User: The target is Helix-turn-helix type 11 domain-containing protein.

Target sequence: MNIVDYIPVGYQNAVTRKQLCILTGLSDRKVRDLIADARRETPIINQQDSKGYYIPDTGSIIDMCALRRYVKQEEHRLKSIGWSLKAARRAAGDE

Starting antibody Fv: VH: EVQLEESGPELVRPGTSVKISCKASGYTFTRYFMGWVKQRPGHGFEWIGDINIYRGKTTNNEKFRGKAILTADTSSSTAYMQLSSLTSEDSAVYFCARNGGGTPGYGYWGQGTSVTVSS VL: DIVLTQAAFSNPVTLGASASISCRSSKSLGGDDLSELFYWYLQKPGQSPQLLIYQASNRASGAPDRFSGSGSGTDFTLRISRVEAEDVGVYYCAQRLRVRLTFGGGTKLEIK

The two are predicted to dock like this:
């Protein structure tokens, strides 16, 4: 099953994970795993405002602003992981 | 204003095919899914399937596998349903309806297309 | 697969009285909260269906406020306060589950 086929385009049409579970018949864990995997190829935004997931419409200024915020948020998480990894590699002697 | 305009009534013979159109206006066609529903007296409503317009992917009722094919043309904002190998069981009113995505209920419906299969 | 059961006719009501229409779903394995993708539709004579209620209890845009939905699990109810002549038609419950959309058989509202 490709979870992206059930995720609508545009913030106004966002779908919650609970709704995706009912729609797909899959467990919450499975839906989370499928979304994480799909994010490798397709931007899937959740603004964490209880509206859920959507694919940004690249022709929408509002959606593109949300996509840019999402990218910044993910870059911050990546940097944080990098700092933790750097410290662990130093302790292990892998520098 | 959101409008879905279906093609006109069809009187067809058994064993033929028919293609019903559903022209959408008043909204961004690719942001929504389009559903198709069959209504016969005594059988209520039967869900045929939905098409994700943006991705071109369909989810179909298995009962209609091989019977109904859902497509869309984004340049004309038109969804299509082709019914093949028609029999008297296919005589019905067929509706297109816009699927709202996050709460995939049908908020807007076409006027219905009557298909009559007659020998 | 889910089956939605409705009585074919409501109890007849007088104009201005309240009416209730029931829908019972078959049980689903896994204990899902099905109200999230549960709907009520009205088809007036000679017209296309119209969405009245989504998420079991939320009124759709354009639905009069005398319509309300309630229920959870397997039992759902549509209530119509102050029934009007224009409310005549067939009321359908519907449920989206495991890709499929299932409709109840419809309940015809009767006014005596």
């Amino acid at each position: 099953m490709n979870i992206v086929d059930y995720i609508p385009v545009g913030y106004q049409n966002a779908v919650t994970r609970k709704q995706l579970c009912i729609l797909t018949g899959l467990s919450d864990r499975k839906v989370r795993d499928l979304i994480a995997d799909a994010r490798r190829e397709t931007p899937i935004i959740n603004q964490q405002d209880s509206k859920g997931y959507y694919i940004p419409d690249t022709g929408s200024i509002i959606d593109m602003c949300a996509l840019r915020r999402y990218v910044k948020q993910e870059e911050h998480r990546l940097k944080s992981i990098g700092w933790s990894l750097k410290a662990a590699r130093r302790a292990a002697g892998d520098e | 204003e959101v409008q879905l305009e279906e093609s006109g009534p069809e009187l067809v013979r058994p064993g033929t095919s028919v293609k019903i159109s559903c022209k959408a206006s008043g909204y961004t066609f690719t942001r929504y899914f389009m559903g198709w529903v069959k209504q016969r007296p005594g059988h209520g409503f039967e869900w045929i399937g939905d098409i994700n317009i943006y991705r071109g992917k369909t989810t179909n009722n298995e009962k209609f596998r091989g019977k109904a094919i859902l497509t869309a043309d984004t340049s004309s904002s038109t969804a299509y349903m082709q019914l093949s190998s028609l029999t008297s069981e296919d005589s019905a009113v067929y509706f297109c309806a816009r699927n709202g995505g996050g709460t995939p209920g049908y908020g807007y419906w076409g006027q219905g297309t009557s298909v009559t299969v007659s020998s | 697969d889910i089956v939605l059961t409705q009585a074919a006719f409501s109890n007849p009501v007088t104009l201005g009285a309240s009416a209730s229409i029931s829908c019972r779903s078959s049980k689903s394995l896994g204990g899902d909260d099905l109200s999230e993708l549960f709907y009520w539709y009205l088809q007036k004579p000679g017209q296309s269906p119209q969405l009245l209620i989504y998420q079991a209890s939320n009124r759709a845009s354009g639905a009069p406020d005398r319509f309300s939905g309630s229920g959870s699990g397997t039992d759902f109810t549509l209530r119509i306060s102050r029934v009007e002549a224009e409310d005549v038609g067939v009321y359908y419950c519907a449920q989206r589950l495991r890709v499929r959309l299932t409709f109840g058989g419809g309940t015809k509202l009767e006014i005596k």

Reply: All structures and binding outcomes here are computed predictions, not measurements.

User: Numbering each chain sequentially, with H: for heavy, L: for light and no prefix for the target, is H:G101T/L:L34V/L:R98K likely to strengthen binding?

Reply: No, it probably weakens it greatly. Originally, L:Arg98 makes backbone hydrogen bonds with Ile22 and Leu23 and rests against Gly25, while H:Gly101 and L:Leu34 only graze the target. The mutant has no reliable modelled pose, so no single replacement can be blamed.

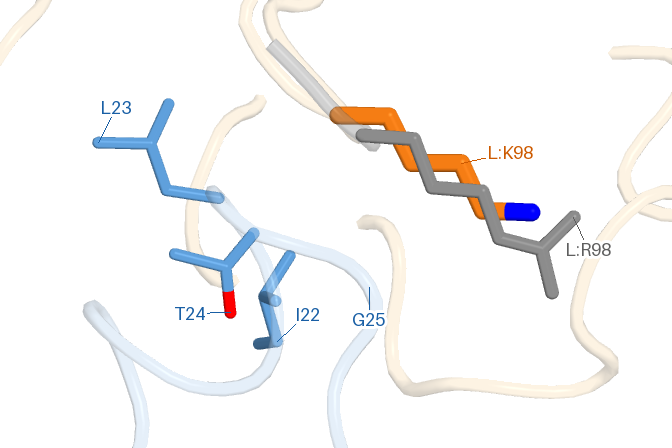
L:R98K near Ile22, Leu23 and Gly25, with the old side chain gray, the new one orange and target residues blue. In every panel, a dashed line is a polar contact in that particular model; a bond that most other predictions lack is treated as absent in the text.

User: Would L:V99L be preferred over the starting design?

Reply: Yes, it is predicted to bind better and becomes the best design so far. Leucine keeps this CDR-L3 position's contact with Tyr6 and backbone hydrogen bond to Leu23, and adds packing against Leu23 and Thr24. Its longer reach into this largely nonpolar patch seems to outweigh losing the L:Glu36 salt bridge to Lys18.

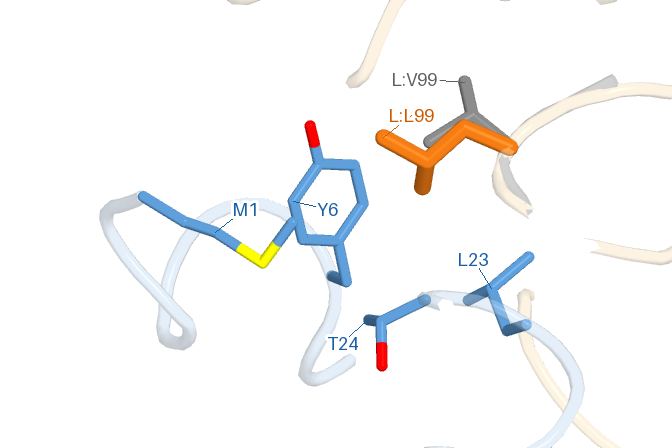
L:V99L beside Tyr6, Leu23 and Thr24.

User: Does the antibody bind better with H:R55W added?

Reply: No, it is predicted to bind much worse. In CDR-H2, H:Arg55 lies against Val4 and forms a salt bridge with Asp5. Tryptophan keeps Val4 and reaches Ile55, but gives up the charge pair. The bulky, rigid ring may fit poorly here.

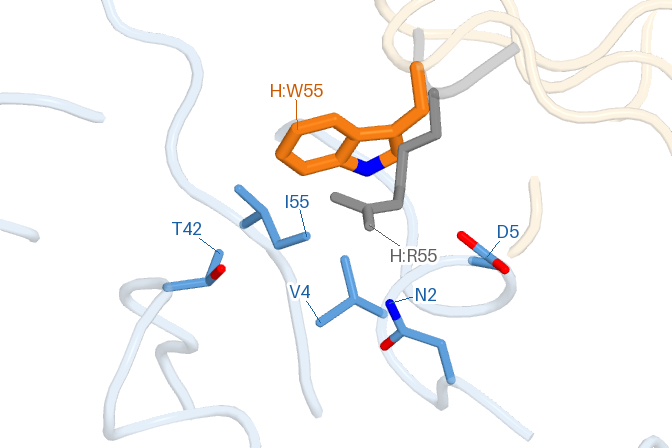
H:R55W near Val4, Asp5 and Ile55.

User: Is L:R96S likely to strengthen binding?

Reply: No, it probably weakens it a great deal. This CDR-L3 arginine only brushes Ile22 and Leu23, and serine still brushes Leu23. Elsewhere, L:Leu99 loses Thr24 and H:Thr103 loses its hydrogen bond to Gln19, though other contacts form. The direct contacts do not explain so large a drop.

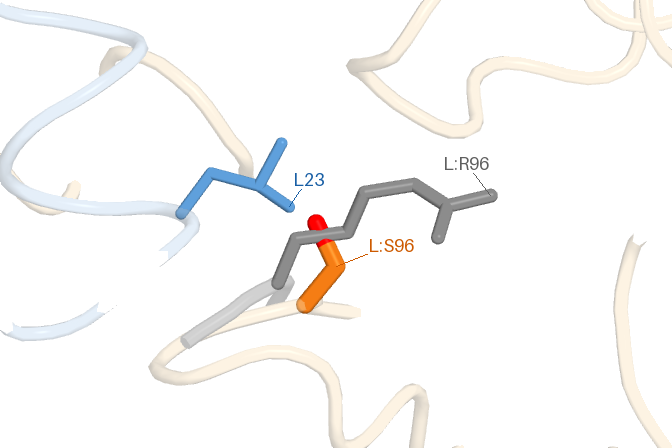
L:R96S near Leu23.

User: Would H:Y32D be preferred over the best design so far?

Reply: No, the predictions favor keeping tyrosine. In CDR-H1, H:Tyr32 packs against Asn13, whereas aspartate hydrogen-bonds to it. That bond apparently cannot repay the loss of the ring's surface and the cost of taking a charge partly out of water.

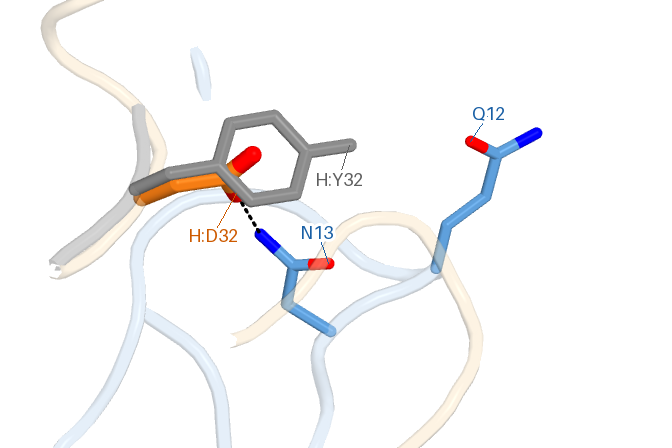
H:Y32D beside Gln12 and Asn13.

User: Does the antibody bind better with H:N52P/L:D32E/L:Q55N?

Reply: No, it is expected to bind much worse. H:Asn52 hydrogen-bonds to the backbone of Asp5, L:Asp32 has no consistent contact, and L:Gln55 grazes Gln19. Proline cannot donate that bond and might distort CDR-H2, but the mutant has no trustworthy pose and the replacements cannot be separated.

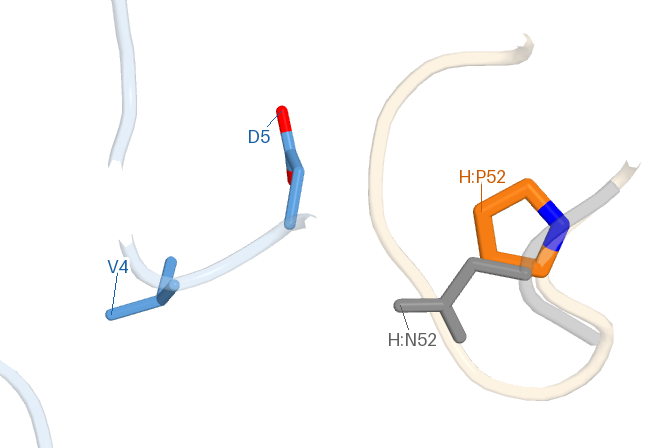
H:N52P near Val4 and Asp5, with the mutant overlaid on the earlier design's pose.

User: Is L:D33A likely to strengthen binding?

Reply: No, it is probably neutral, so aspartate stays. In the best design so far, this CDR-L1 residue only skims Lys18 and Ile22, and alanine does likewise. L:Glu36 regains its salt bridge to Lys18, so the charge on L:Asp33 looks dispensable.

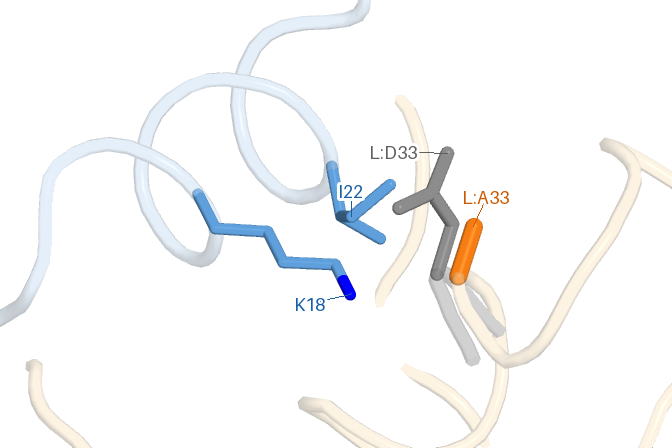
L:D33A near Lys18 and Ile22.

User: Would H:P104Y be preferred over the best design so far?

Reply: Yes, it is predicted to bind better and is carried forward. Proline at this CDR-H3 position makes no lasting contact. Tyrosine packs against Val15 and Leu23 and hydrogen-bonds to the backbone of Tyr6. Gln19 loses hydrogen bonds from H:Thr103 and L:Glu36 but gains one with the H:Gly102 backbone. The ring plausibly helps by covering nonpolar surface that proline leaves unused.

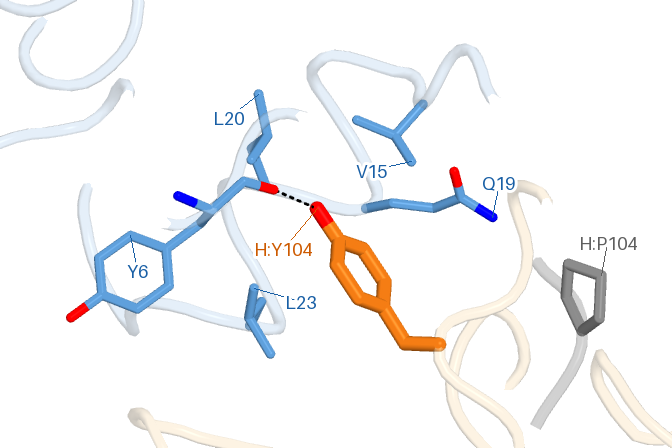
H:P104Y among Tyr6, Val15, Gln19 and Leu23, with the old binder overlaid on the new pose.

User: Does the antibody bind better with H:G102Y as well?

Reply: No, predicted binding is worse. The backbone hydrogen bond from H:Gly102 to Gln19 gives way to a ring packed against Tyr6 and Leu23. H:Thr103 gains contacts, but H:Tyr104 loses its hold on Tyr6, Val15 and Leu23. The two tyrosines appear to compete for the same patch.

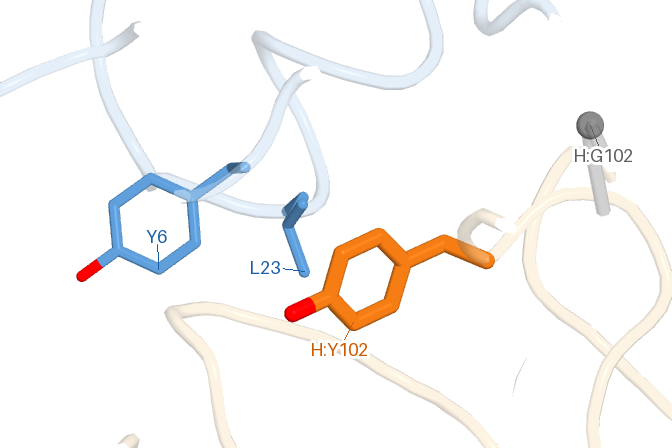
H:G102Y beside Tyr6 and Leu23, with the old binder overlaid on the new pose.

User: Is H:R31N/H:R55L/H:G101S likely to strengthen binding?

Reply: Yes, likely, and all three replacements are kept. H:Asn31 trades arginine's salt bridge with Asp57 for a hydrogen bond, keeps the backbone bond to Asn13 and packs against Val9. H:Leu55 retains Val4 without the Asp5 salt bridge. H:Ser101 hydrogen-bonds to Asn13, which glycine only grazes. H:Tyr32 also gains a hydrogen bond to Asn13, and H:Tyr54 reaches Ile55.

The richer bonding around Asn13 may help, though no replacement can be credited alone. Since the Asp5 salt bridge is expendable here, the earlier tryptophan's trouble may well be its shape.

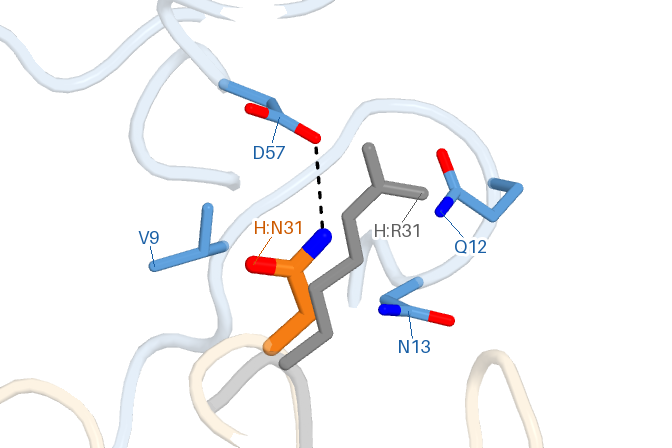
H:R31N near Val9, Asn13 and Asp57.

User: Would H:F33Q be preferred over this design?

Reply: No, the best design so far is predicted to bind far better. H:Phe33 in CDR-H1 packs against Tyr6 and Pro8, while glutamine makes no stable contact, and H:Tyr54 loses Ile55. Those target rings probably suit a flat, nonpolar partner better than a flexible amide.

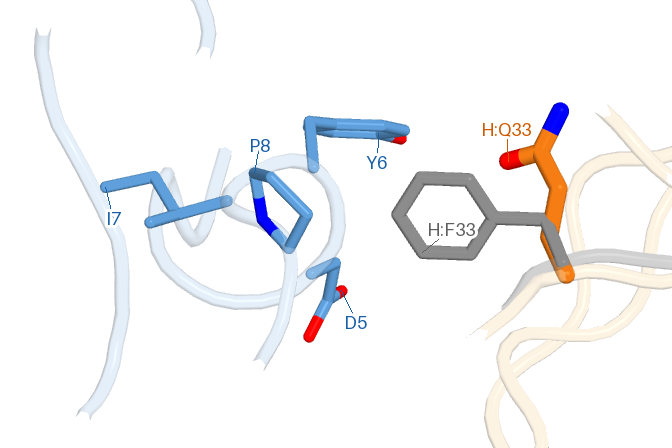
H:F33Q near Tyr6 and Pro8.

User: Does the antibody bind better with H:Y104D?

Reply: No, it is expected to bind much worse. Aspartate keeps none of tyrosine's contacts with Tyr6, Val15, Gln19 and Leu23. The hydrogen bonds from H:Tyr32 and H:Ser101 to Asn13, and from H:Gly102 to Gln19, also disappear. A short, charged group seems ill suited to this nonpolar patch, and the ring may help position its neighbors.

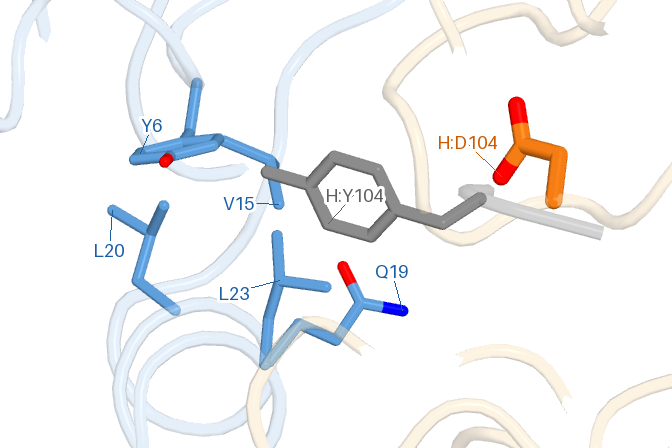
H:Y104D near Tyr6, Val15, Gln19 and Leu23.

User: Is H:F33G/L:E36T/L:L99F likely to strengthen binding?

Reply: No, it probably weakens it severely. The replacements affect H:Phe33 against Tyr6 and Pro8, L:Glu36 against Lys18 and Gln19, and L:Leu99 against Tyr6, Leu23 and Thr24. No dependable pose emerges. Losing the H:Phe33 ring could be enough, judging by H:F33Q, so this says little about the light-chain changes.

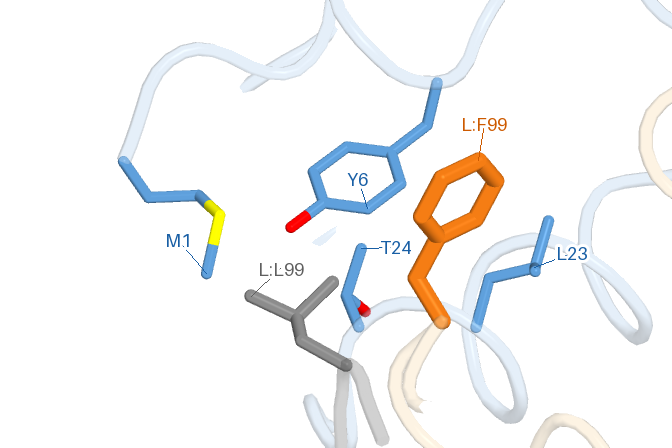
L:L99F near Tyr6, Leu23 and Thr24.

User: Would H:N31Y/H:Y32I/H:G102S be preferred over the best design so far?

Reply: No, it is predicted to bind far more weakly. Beforehand, H:Asn31 hydrogen-bonds to Asn13 and Asp57, H:Tyr32 to Asn13, and the H:Gly102 backbone to Gln19. Disturbing this polar network is a plausible cause, but the mutant's pose is too uncertain to tell.

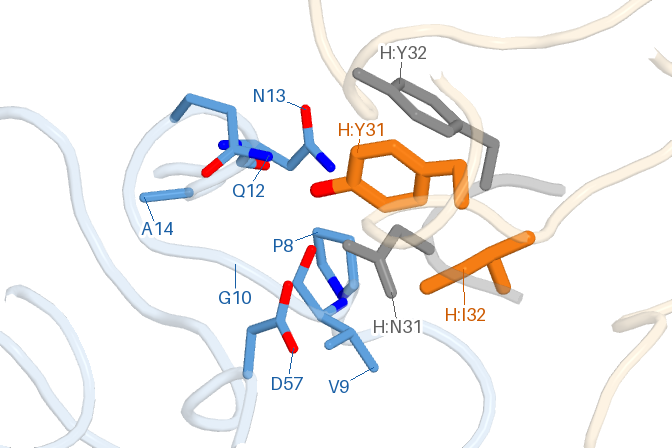
H:N31Y and H:Y32I near Val9, Asn13 and Asp57, with the mutant overlaid on the earlier design's pose.

User: Does the antibody bind better with H:Y104F?

Reply: No, predicted binding is about the same, so tyrosine stays. Phenylalanine loses the hydrogen bond to the Tyr6 backbone but still packs against Val15, Gln19 and Leu23. Together with proline and aspartate, this suggests that the ring matters and its hydroxyl adds little.

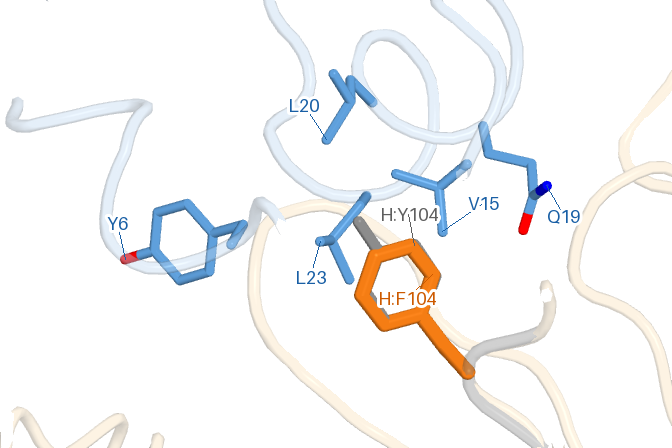
H:Y104F among Tyr6, Val15, Gln19 and Leu23.

User: Which design comes out best overall?

Reply: The one carrying H:R31N/H:R55L/H:G101S/H:P104Y/L:V99L. It has a confidently modelled interface and is predicted to bind far better than the starting antibody.

Final sequence: VH: EVQLEESGPELVRPGTSVKISCKASGYTFTNYFMGWVKQRPGHGFEWIGDINIYLGKTTNNEKFRGKAILTADTSSSTAYMQLSSLTSEDSAVYFCARNGSGTYGYGYWGQGTSVTVSS VL: DIVLTQAAFSNPVTLGASASISCRSSKSLGGDDLSELFYWYLQKPGQSPQLLIYQASNRASGAPDRFSGSGSGTDFTLRISRVEAEDVGVYYCAQRLRLRLTFGGGTKLEIK

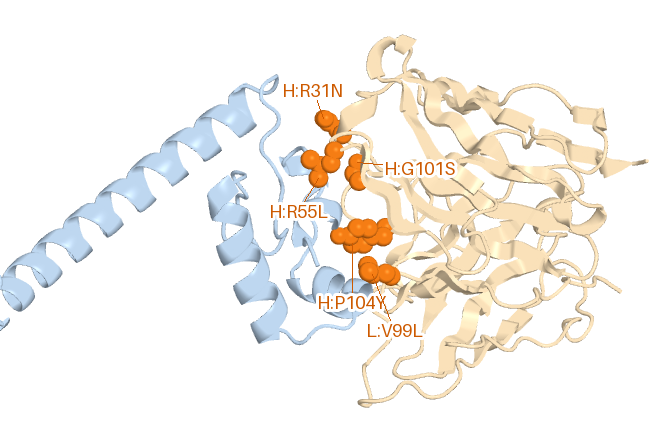
The final complex, with the target pale blue, the binder pale orange and side chains that differ from the start as orange spheres.

User: What does this target want from a binder?

Reply: The predictions chiefly favor nonpolar packing around Tyr6, Pro8, Val15 and Leu23. That means an aromatic ring at H:104, phenylalanine at H:33, and leucine over valine at L:99, with CDR-L3 backbone hydrogen bonds to Ile22 and Leu23 in place.

Around Asn13, they favor tyrosine at H:32, along with asparagine at H:31 and serine at H:101. Support for those last two comes only in combination with leucine at H:55, which rests on Val4. Salt bridges to Asp5 and Asp57 appear optional in that setting, as does the charge at L:33.

The predictions argue against trading the rings at H:32, H:33 or H:104 for smaller polar groups, and against tryptophan at H:55. They also favor leaving glycine at H:102, where a second ring seems to displace the first, and keeping L:Arg96 despite its modest direct contact.